User: The target is a lipoyl-binding domain-containing protein from Polycladospora coralii, and the sequence may cover only one domain of it. The binder is a nanobody.
Target: MIVRINRIKNSNSRGTIVEVASDYGTIEATWMGEVPDLQKLYDVEFDIPIKLRWGNEIKKSNHNSYSIYSFSESTCLIGKIVSSDRVDNCTLFKIGNSNVLLETIGEVYEAGSMIEVTTPEVLLYNTHV
Starting binder: QVQLQESGGGLVQPGGSLTLSCAASGYDFSDYLVGWFRQAPGKENEGVAAIIVDSGSTTYADSVKGRFTISRDNAKDTVYLRMNSLKPEDTAIYYCASRDLSYYSDDGFDYWGQGTQVTVSS

Computed backbone of the complex, before any changes:
């Protein structure tokens, strides 16, 4: 996913806290590795560093478009299930054309369902593309 | 012309309850994120609760989880904040704000109300 670095805030134990803007919204996230440059565009991969429970952190969504936002201490990602694997407890989730692999617990929803994922933290990795 | 109007603020004792209303005029809320923010004297503005008007999906600040409930009435273009178990720390000016989720904005929320005062008594 292409993001622009709108703000560089403080650091946490994992990396640099940034505000980033994308075609799907603006979020606060933890930037992994070297501190990015303000107003520069990066291609990033998203990682959610917690296990997500179906019916708790993951809910079915009635919202019909891809969206991401941060509000208070939480980040919400709205996207579509591409596939789920009960053996590995992994769900492939997409926001537009960008894939995010989720580690999940519990009963899966069917592929093609719109879902909302709520997490206290999102990690960003520069793909260097 | 787009306008947001808050109402329902006032003076309440600790442990009491209030319900705030945010009425929209001049546009349909249906594709919007609507949030309640608050600003106490000498403090930064903070997000309290938000709702995606179309889906009803909600997000809360940790400080209000279990005490506050955000809801909407799409027929009235109105969003509500029910505040229970109020504490002196909840004393602030409460603002309603909206953001179009179908489009990117550098400023975050696009439209803001004038605010309503909530005072939890001493």
């Amino acid at each position: 996913m292409i993001v622009r670095i709108n703000r560089i805030k403080n650091s946490n134990s994992r990396g640099t806290i940034v505000e980033v803007a994308s075609d799907y919204g603006t979020i606060e996230a933890t930037w992994m590795g070297e501190v990015p440059d303000l107003q520069k565009l990066y291609d990033v991969e998203f990682d959610i560093p917690i296990k997500l429970r179906w019916g708790n952190e993951i809910k079915k969504s009635n919202h019909n478009s891809y969206s991401i936002y941060s509000f208070s201490e939480s980040t919400c990602l709205i996207g579509k299930i591409v596939s789920s694997d009960r053996v590995d407890n992994c769900t492939l989730f997409k926001i537009g054309n960008s894939n995010v692999l989720l580690e999940t617990i519990g009963e899966v929803y069917e592929a093609g369902s719109m879902i909302e994922v709520t997490t206290p933290e999102v990690l960003l990795y520069n793909t260097h593309v | 012309q787009v306008q947001l109007q808050e109402s329902g603020g006032g003076l309440v004792q600790p442990g009491g309850s209030l319900t705030l209303s945010c009425a929209a005029s001049g546009y349909d809320f249906s594709d919007y994120l609507v949030g309640w923010f608050r600003q106490a004297p000498g403090k930064e503005n903070e997000g309290v609760a938000a709702i995606i008007v179309d889906s009803g999906s909600t997000t809360y600040a940790d400080s209000v989880k279990g005490r506050f409930t955000i809801s909407r009435d799409n027929a009235k273009d109105t969003v509500y904040l029910r505040m229970n178990s109020l504490k002196p720390e909840d004393t602030a000016i409460y603002y309603c704000a909206s953001r179009d989720l179908s489009y990117y904005s550098d400023d975050g929320f696009d439209y803001w109300g004038q605010g309503t005062q909530v005072t939890v008594s001493s």
Where does the binder sit?

Reply: It is modelled against a strand surface and the loops beside it. The target's Tyr69 and Phe71 form an aromatic patch: binder Leu33 and Ile52 lie on Tyr69, while Phe37, Ala50, Thr59 and Phe109 cover Phe71. Around it, binder Leu101 meets His63, Ser57 hydrogen-bonds to Glu116, and Asp106 forms a salt bridge with Arg4. Binder numbers simply count along the chain. Every gain, loss or tie discussed here is a computed estimate, not a measurement.

User: Start with Val53 in CDR2. Does the Val53→Gly swap make this a weaker binder of the target?

Reply: No, predicted binding is about the same, so the starting design stays the reference. Neither Val53 nor Gly53 has a steady contact with the target. Trimming a side chain that touches nothing probably costs little.

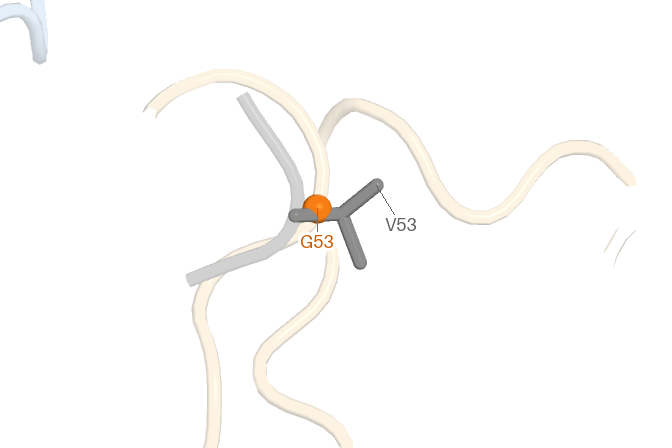
Close-up of Val53→Gly, old side chain gray and new one orange, with no target residue (blue in these views) close enough to be drawn. Only one of the repeated predictions is pictured each time, with dashes for its possible hydrogen bonds; the text follows the consensus of the predictions, so the two can differ.

User: Take a double mutant: Ser55→Tyr in CDR2 with Tyr104→Thr in CDR3. What consequence does it have for binding?

Reply: Binding is predicted to become weaker, and the reference stays. Ser55 only grazes the target's Asn62 and Glu116, and Tyr104 only grazes Ser22. The model doesn't settle on a position for either new side chain, so the contacts don't explain the loss or divide it between the swaps.

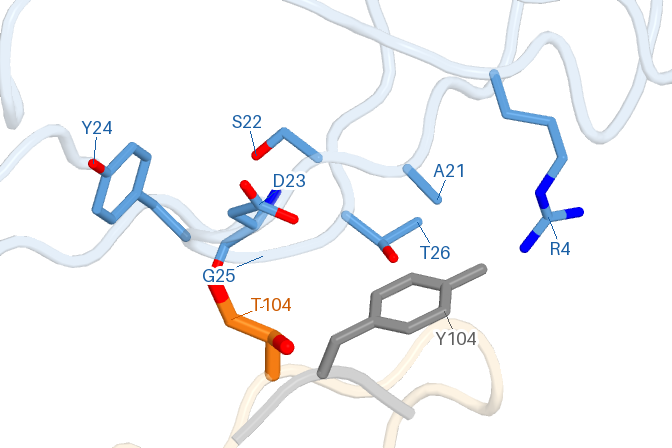
Close-up of Tyr104→Thr, with target residues Arg4, Ala21, Ser22, Asp23, Tyr24, Gly25 and Thr26.

User: And Ser55→Leu alone: does it weaken or strengthen the binder's grip?

Reply: It weakens it, by a large predicted margin, so Ser55 is kept. Leu55 has no reliably placed contact to inspect. One plausible reason is polarity: the neighbouring Asn62 and Glu116 are polar or charged, and a greasy side chain offers them nothing.

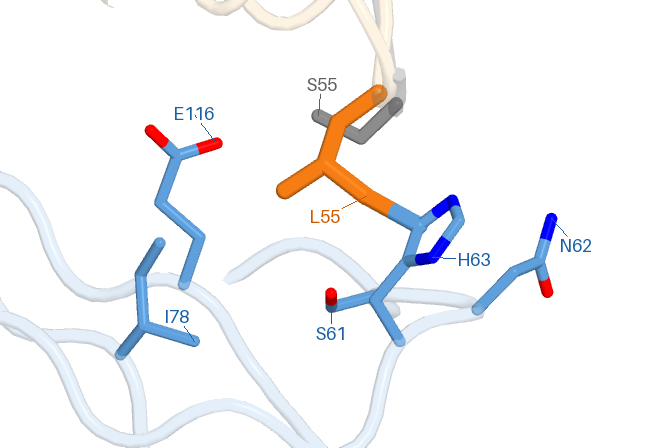
Close-up of Ser55→Leu, with target residues Ser61, Asn62, His63, Ile78 and Glu116.

User: Is the Ser55→Phe mutant predicted to be the better binder?

Reply: No, it is predicted worse, and the reference is unchanged. Phe55 isn't confidently placed either. Like leucine, it is bulky and cannot hydrogen-bond through its side chain, which may be a poor match for Asn62 and Glu116.

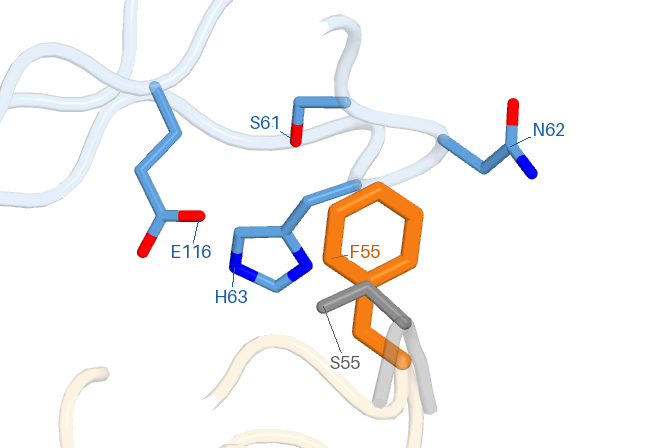
Close-up of Ser55→Phe, with target residues Ser61, Asn62, His63 and Glu116.

User: Now two CDR3 swaps together, Ser102→Gly and Gly108→Leu. Do they make the binder weaker?

Reply: No, it is predicted to be far stronger, and this double mutant becomes the reference. Neither original residue had a steady contact. Now Gly102 hydrogen-bonds through its backbone to Ser67, and Leu108 lies against Glu19, Thr26 and Ile27. Elsewhere, Leu101 also reaches Ser67, Asp106 makes a backbone hydrogen bond to Asn6, and Asp107 forms a salt bridge with Arg7. Leu108 probably helps by covering nonpolar surface such as Ile27, but this pair alone can't apportion the gain.

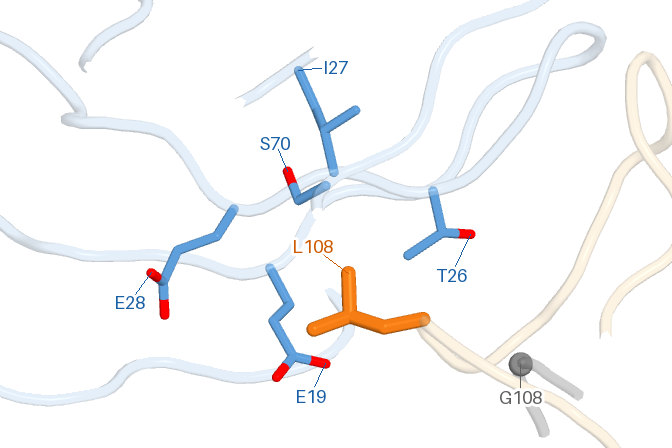
Close-up of Gly108→Leu, with target residues Glu19, Thr26, Ile27, Glu28 and Ser70.

User: On that new reference, what consequence does Ile52→Val in CDR2 have for binding?

Reply: Binding is predicted to become weaker, so Ile52 stays. Ile52 lies against His63 and Tyr69; Val52 keeps only Tyr69. Valine is one carbon shorter, which probably explains the lost reach. Ser55 also leaves His63, and Gly47 loses a backbone hydrogen bond to Ser72. Arg99 gains a hydrogen bond to the backbone of Ile68, evidently without making up the difference.

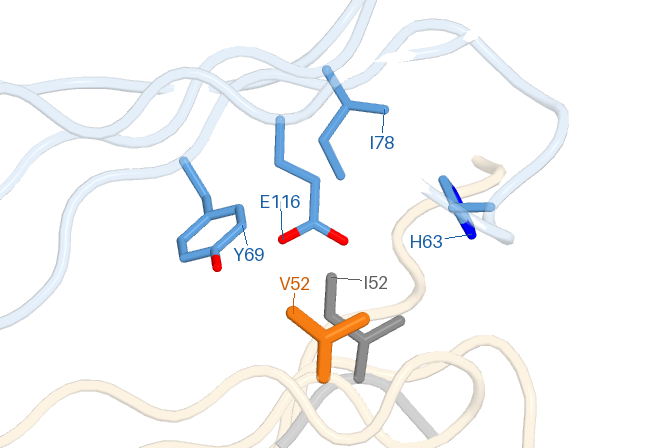
Close-up of Ile52→Val, with target residues His63, Tyr69, Ile78 and Glu116.

User: Does Leu108→Asn in CDR3 weaken or strengthen the grip?

Reply: It weakens it, by prediction, and Leu108 is retained. Asn108 hydrogen-bonds to the backbones of Thr26 and Ser70, but gives up the leucine's packing on Glu19 and Ile27, keeping only Thr26. The likely reading is that nonpolar cover is worth more here than the added polar contacts.

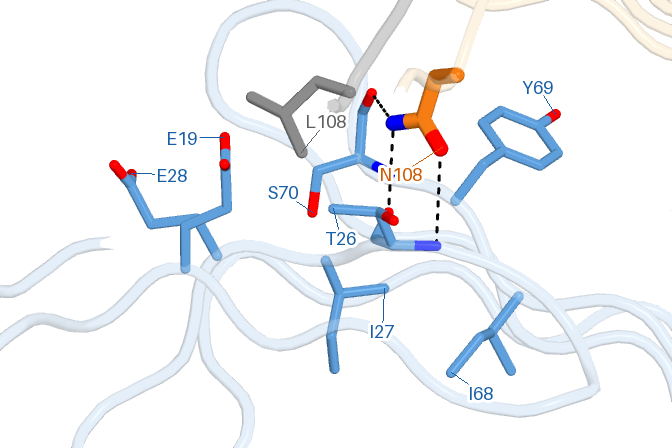
Close-up of Leu108→Asn, with target residues Glu19, Thr26, Ile27, Glu28, Ile68, Tyr69 and Ser70.

User: Is the Phe109→Ile mutant, also in CDR3, predicted to be the better binder?

Reply: No, it is predicted to be far worse, so the reference keeps Phe109. That ring rests on the target's Phe71, whereas Ile109 has no steady contact. Isoleucine is greasy too, but smaller and not aromatic, so it probably can't replace the ring-to-ring contact. The salt bridge between Asp107 and Arg7 also disappears.

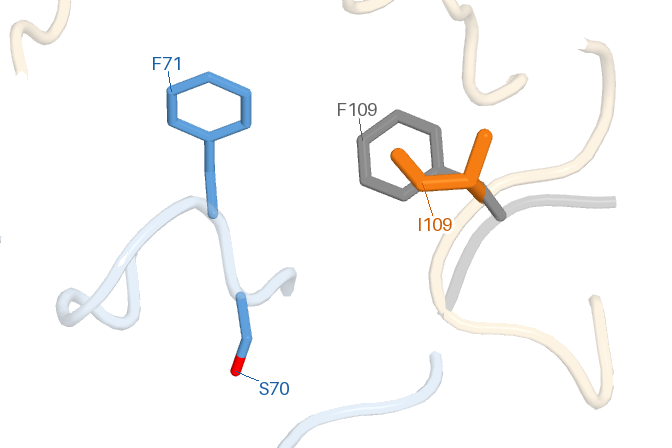
Close-up of Phe109→Ile, with target residues Ser70 and Phe71.

User: Does Tyr103→Gln in CDR3 make the binder weaker?

Reply: No, it is predicted to be stronger, and it becomes the reference. Tyr103 only brushes Asp23, Tyr24 and Gly25. Gln103 gains a hydrogen bond between its own backbone and that of Gly25. The side chain doesn't make that bond itself; perhaps losing the bulky ring lets the loop settle closer.

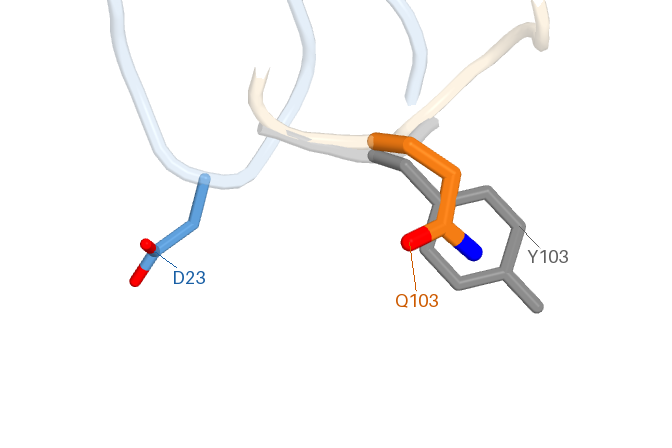
Close-up of Tyr103→Gln, with target residue Asp23.

User: With Gln103 in place, what consequence does Tyr104→Phe have?

Reply: Binding is predicted to become weaker, so Tyr104 stays. Tyr104 lies on Ala21, while Phe104 spreads over Arg4, Ala21, Ser22 and Asp23. Despite that wider contact, the backbone hydrogen bonds from Gly102 to Ser67 and from Gln103 to Gly25 are lost. The swap removes only a hydroxyl, so its polarity may matter in these partly charged surroundings.

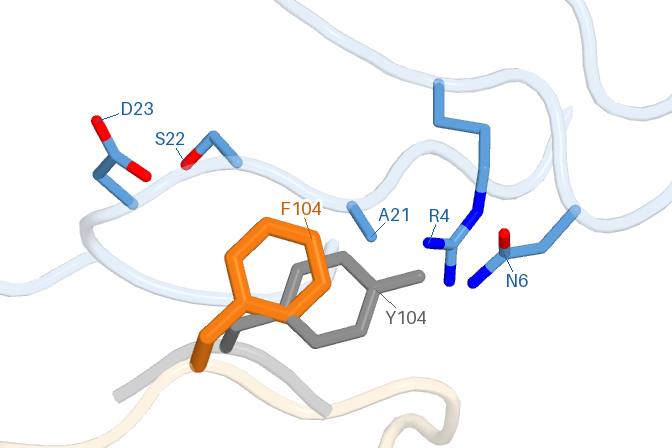
Close-up of Tyr104→Phe, with target residues Arg4, Asn6, Ala21, Ser22 and Asp23.

User: Two more CDR3 swaps together, Leu101→Phe and Asp106→Ser: do they weaken or strengthen the grip?

Reply: They are predicted to weaken it, and the reference stands. Leu101 covers His63, Ser67 and Tyr69; Phe101 loses His63. Asp106's backbone hydrogen bond to Asn6 gives way to slight contact with Asn6, Arg7 and Glu19. The backbone bonds from Gly102 and Gln103 vanish as well. Serine also removes a negative charge near Arg4 and Arg7, a possible cost, but the two swaps can't be separated.

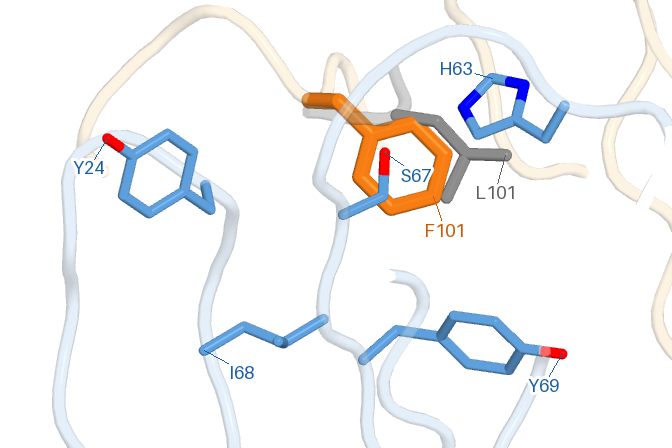
Close-up of Leu101→Phe, with target residues Tyr24, His63, Ser67, Ile68 and Tyr69.

User: Is the double mutant Gln103→Lys with Asp106→Asn predicted to be the better binder?

Reply: No, it is predicted to be comparable, so the reference doesn't change. Lys103 keeps the backbone bond with Gly25, as expected if the side chain isn't what makes it. Asn106 keeps its backbone bond to Asn6 and adds a side-chain hydrogen bond to Arg4. Against that, Asp107 now sits near the like-charged Glu19.

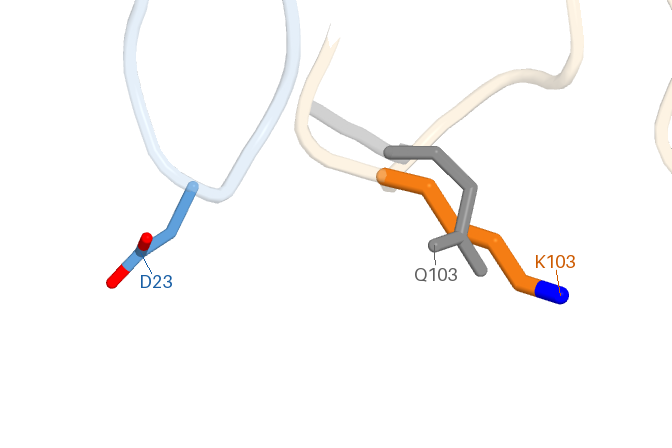
Close-up of Gln103→Lys, with target residue Asp23.

User: Does Leu33→Phe in CDR1 make the binder weaker?

Reply: Yes, far weaker by prediction, so Leu33 is kept. Leu33 rests on Tyr69, and Phe33 touches both Tyr69 and Phe71. Yet the backbone bonds from Gly102 and Gln103 are lost, and Ser55 leaves His63. The larger ring may gain local contact at the expense of the fit elsewhere.

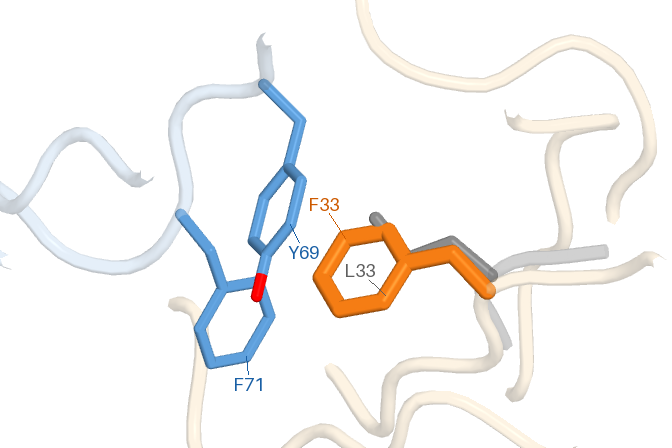
Close-up of Leu33→Phe, with target residues Tyr69 and Phe71.

User: What consequence does Gly102→Gln in CDR3 have for binding?

Reply: Binding is predicted to become weaker, and Gly102 remains. Its backbone hydrogen bond to Ser67 is lost, and Gln102 merely grazes Ser65. Leu101 also leaves Ser67, and Gln103 loses its bond with Gly25. Glycine has no side chain to get in the way, which probably suits this close approach.

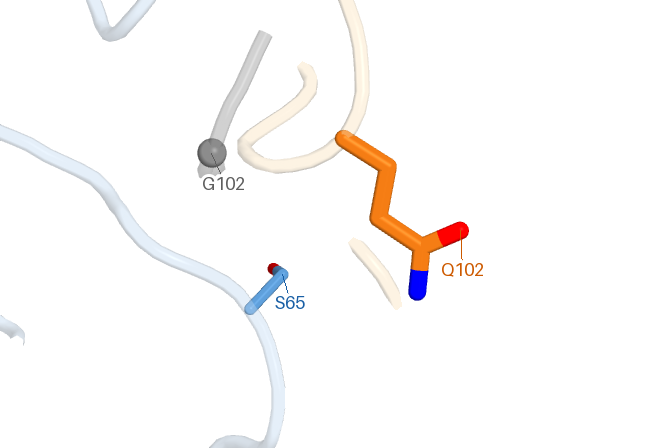
Close-up of Gly102→Gln, the old binder laid onto the new pose, with target residue Ser65.

User: Do Asp106→Glu and Leu108→Asp, made together, weaken or strengthen the grip?

Reply: They weaken it, by a large predicted margin, so neither is carried forward. Glu106 forms a salt bridge with Arg4 but gives up the backbone bond to Asn6. Asp108 loses leucine's packing on Glu19, Thr26 and Ile27 and places a negative charge near negative Glu19. That repulsion is a likely contributor, though the pair doesn't isolate it.

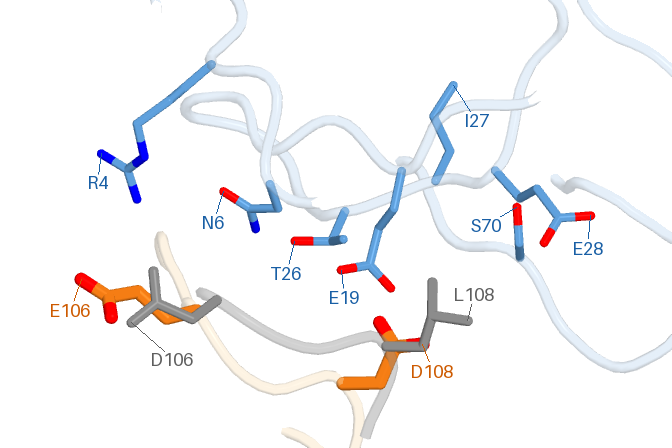
Close-up of Leu108→Asp and Asp106→Glu, with target residues Arg4, Asn6, Glu19, Thr26, Ile27, Glu28 and Ser70.

User: Is the Arg99→Val mutant, in CDR3, predicted to be the better binder?

Reply: Yes, it is predicted better and becomes the reference. Arg99 lies against Gly25, while Val99 has no steady contact. Instead, Ser105 gains a hydrogen bond to Thr26. Arg99 has no acidic partner here, so its charge may have been a burden, but the contacts only partly explain the gain.

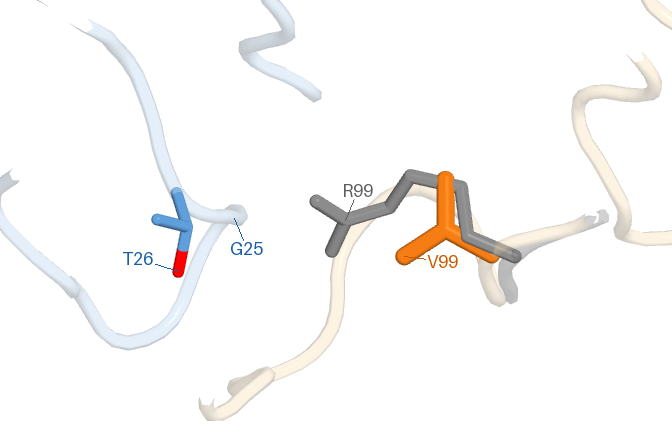
Close-up of Arg99→Val, with target residues Gly25 and Thr26.

User: Which design is the overall best, then?

Reply: That last reference, carrying Arg99→Val, Ser102→Gly, Tyr103→Gln and Gly108→Leu. It is predicted to bind far better than the start, though whether it binds in reality is unknown.
Final binder: QVQLQESGGGLVQPGGSLTLSCAASGYDFSDYLVGWFRQAPGKENEGVAAIIVDSGSTTYADSVKGRFTISRDNAKDTVYLRMNSLKPEDTAIYYCASVDLGQYSDDLFDYWGQGTQVTVSS

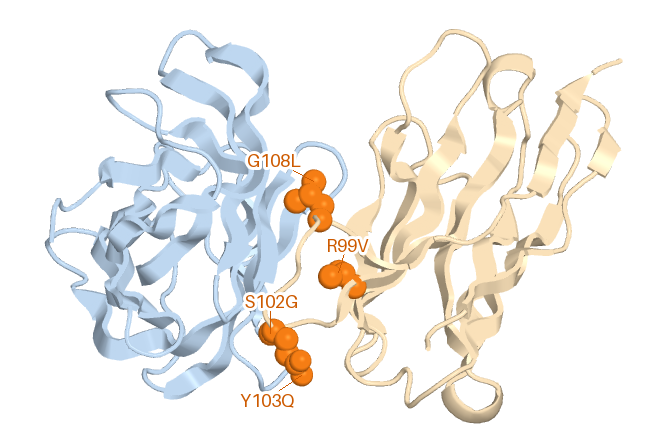
The whole final complex, target pale blue and binder pale orange, with the side chains that differ from the start as orange spheres.

User: What does this target want from a binder?

Reply: The predictions favor a greasy centre with a closely fitted CDR3 around it. Over Tyr69 and Phe71, they favor Leu33 over phenylalanine, Ile52 over the shorter valine, and aromatic Phe109 over isoleucine. Leu108 should stay nonpolar to cover Thr26 and Ile27: asparagine alone is worse, and aspartate, tested only with Asp106→Glu, is far worse beside Glu19.

In CDR3, position 102 favors glycine over glutamine, leaving the backbone free to bond with Ser67. Position 103 favors glutamine over tyrosine; lysine looks tolerable, though tested only alongside Asp106→Asn. Tyr104 is better than phenylalanine, so its hydroxyl seems worth keeping. Valine beats arginine at 99.

Ser55 is best left small and polar near Asn62 and Glu116: leucine and phenylalanine each do worse, as does tyrosine in a double mutant. Acidic side chains suit Arg4 and Arg7, as Asp107 does with Arg7, but should avoid Glu19. Positions 101 and 106 were changed only in pairs, so their preferences remain uncertain. Position 53 appears free to vary, at least between valine and glycine.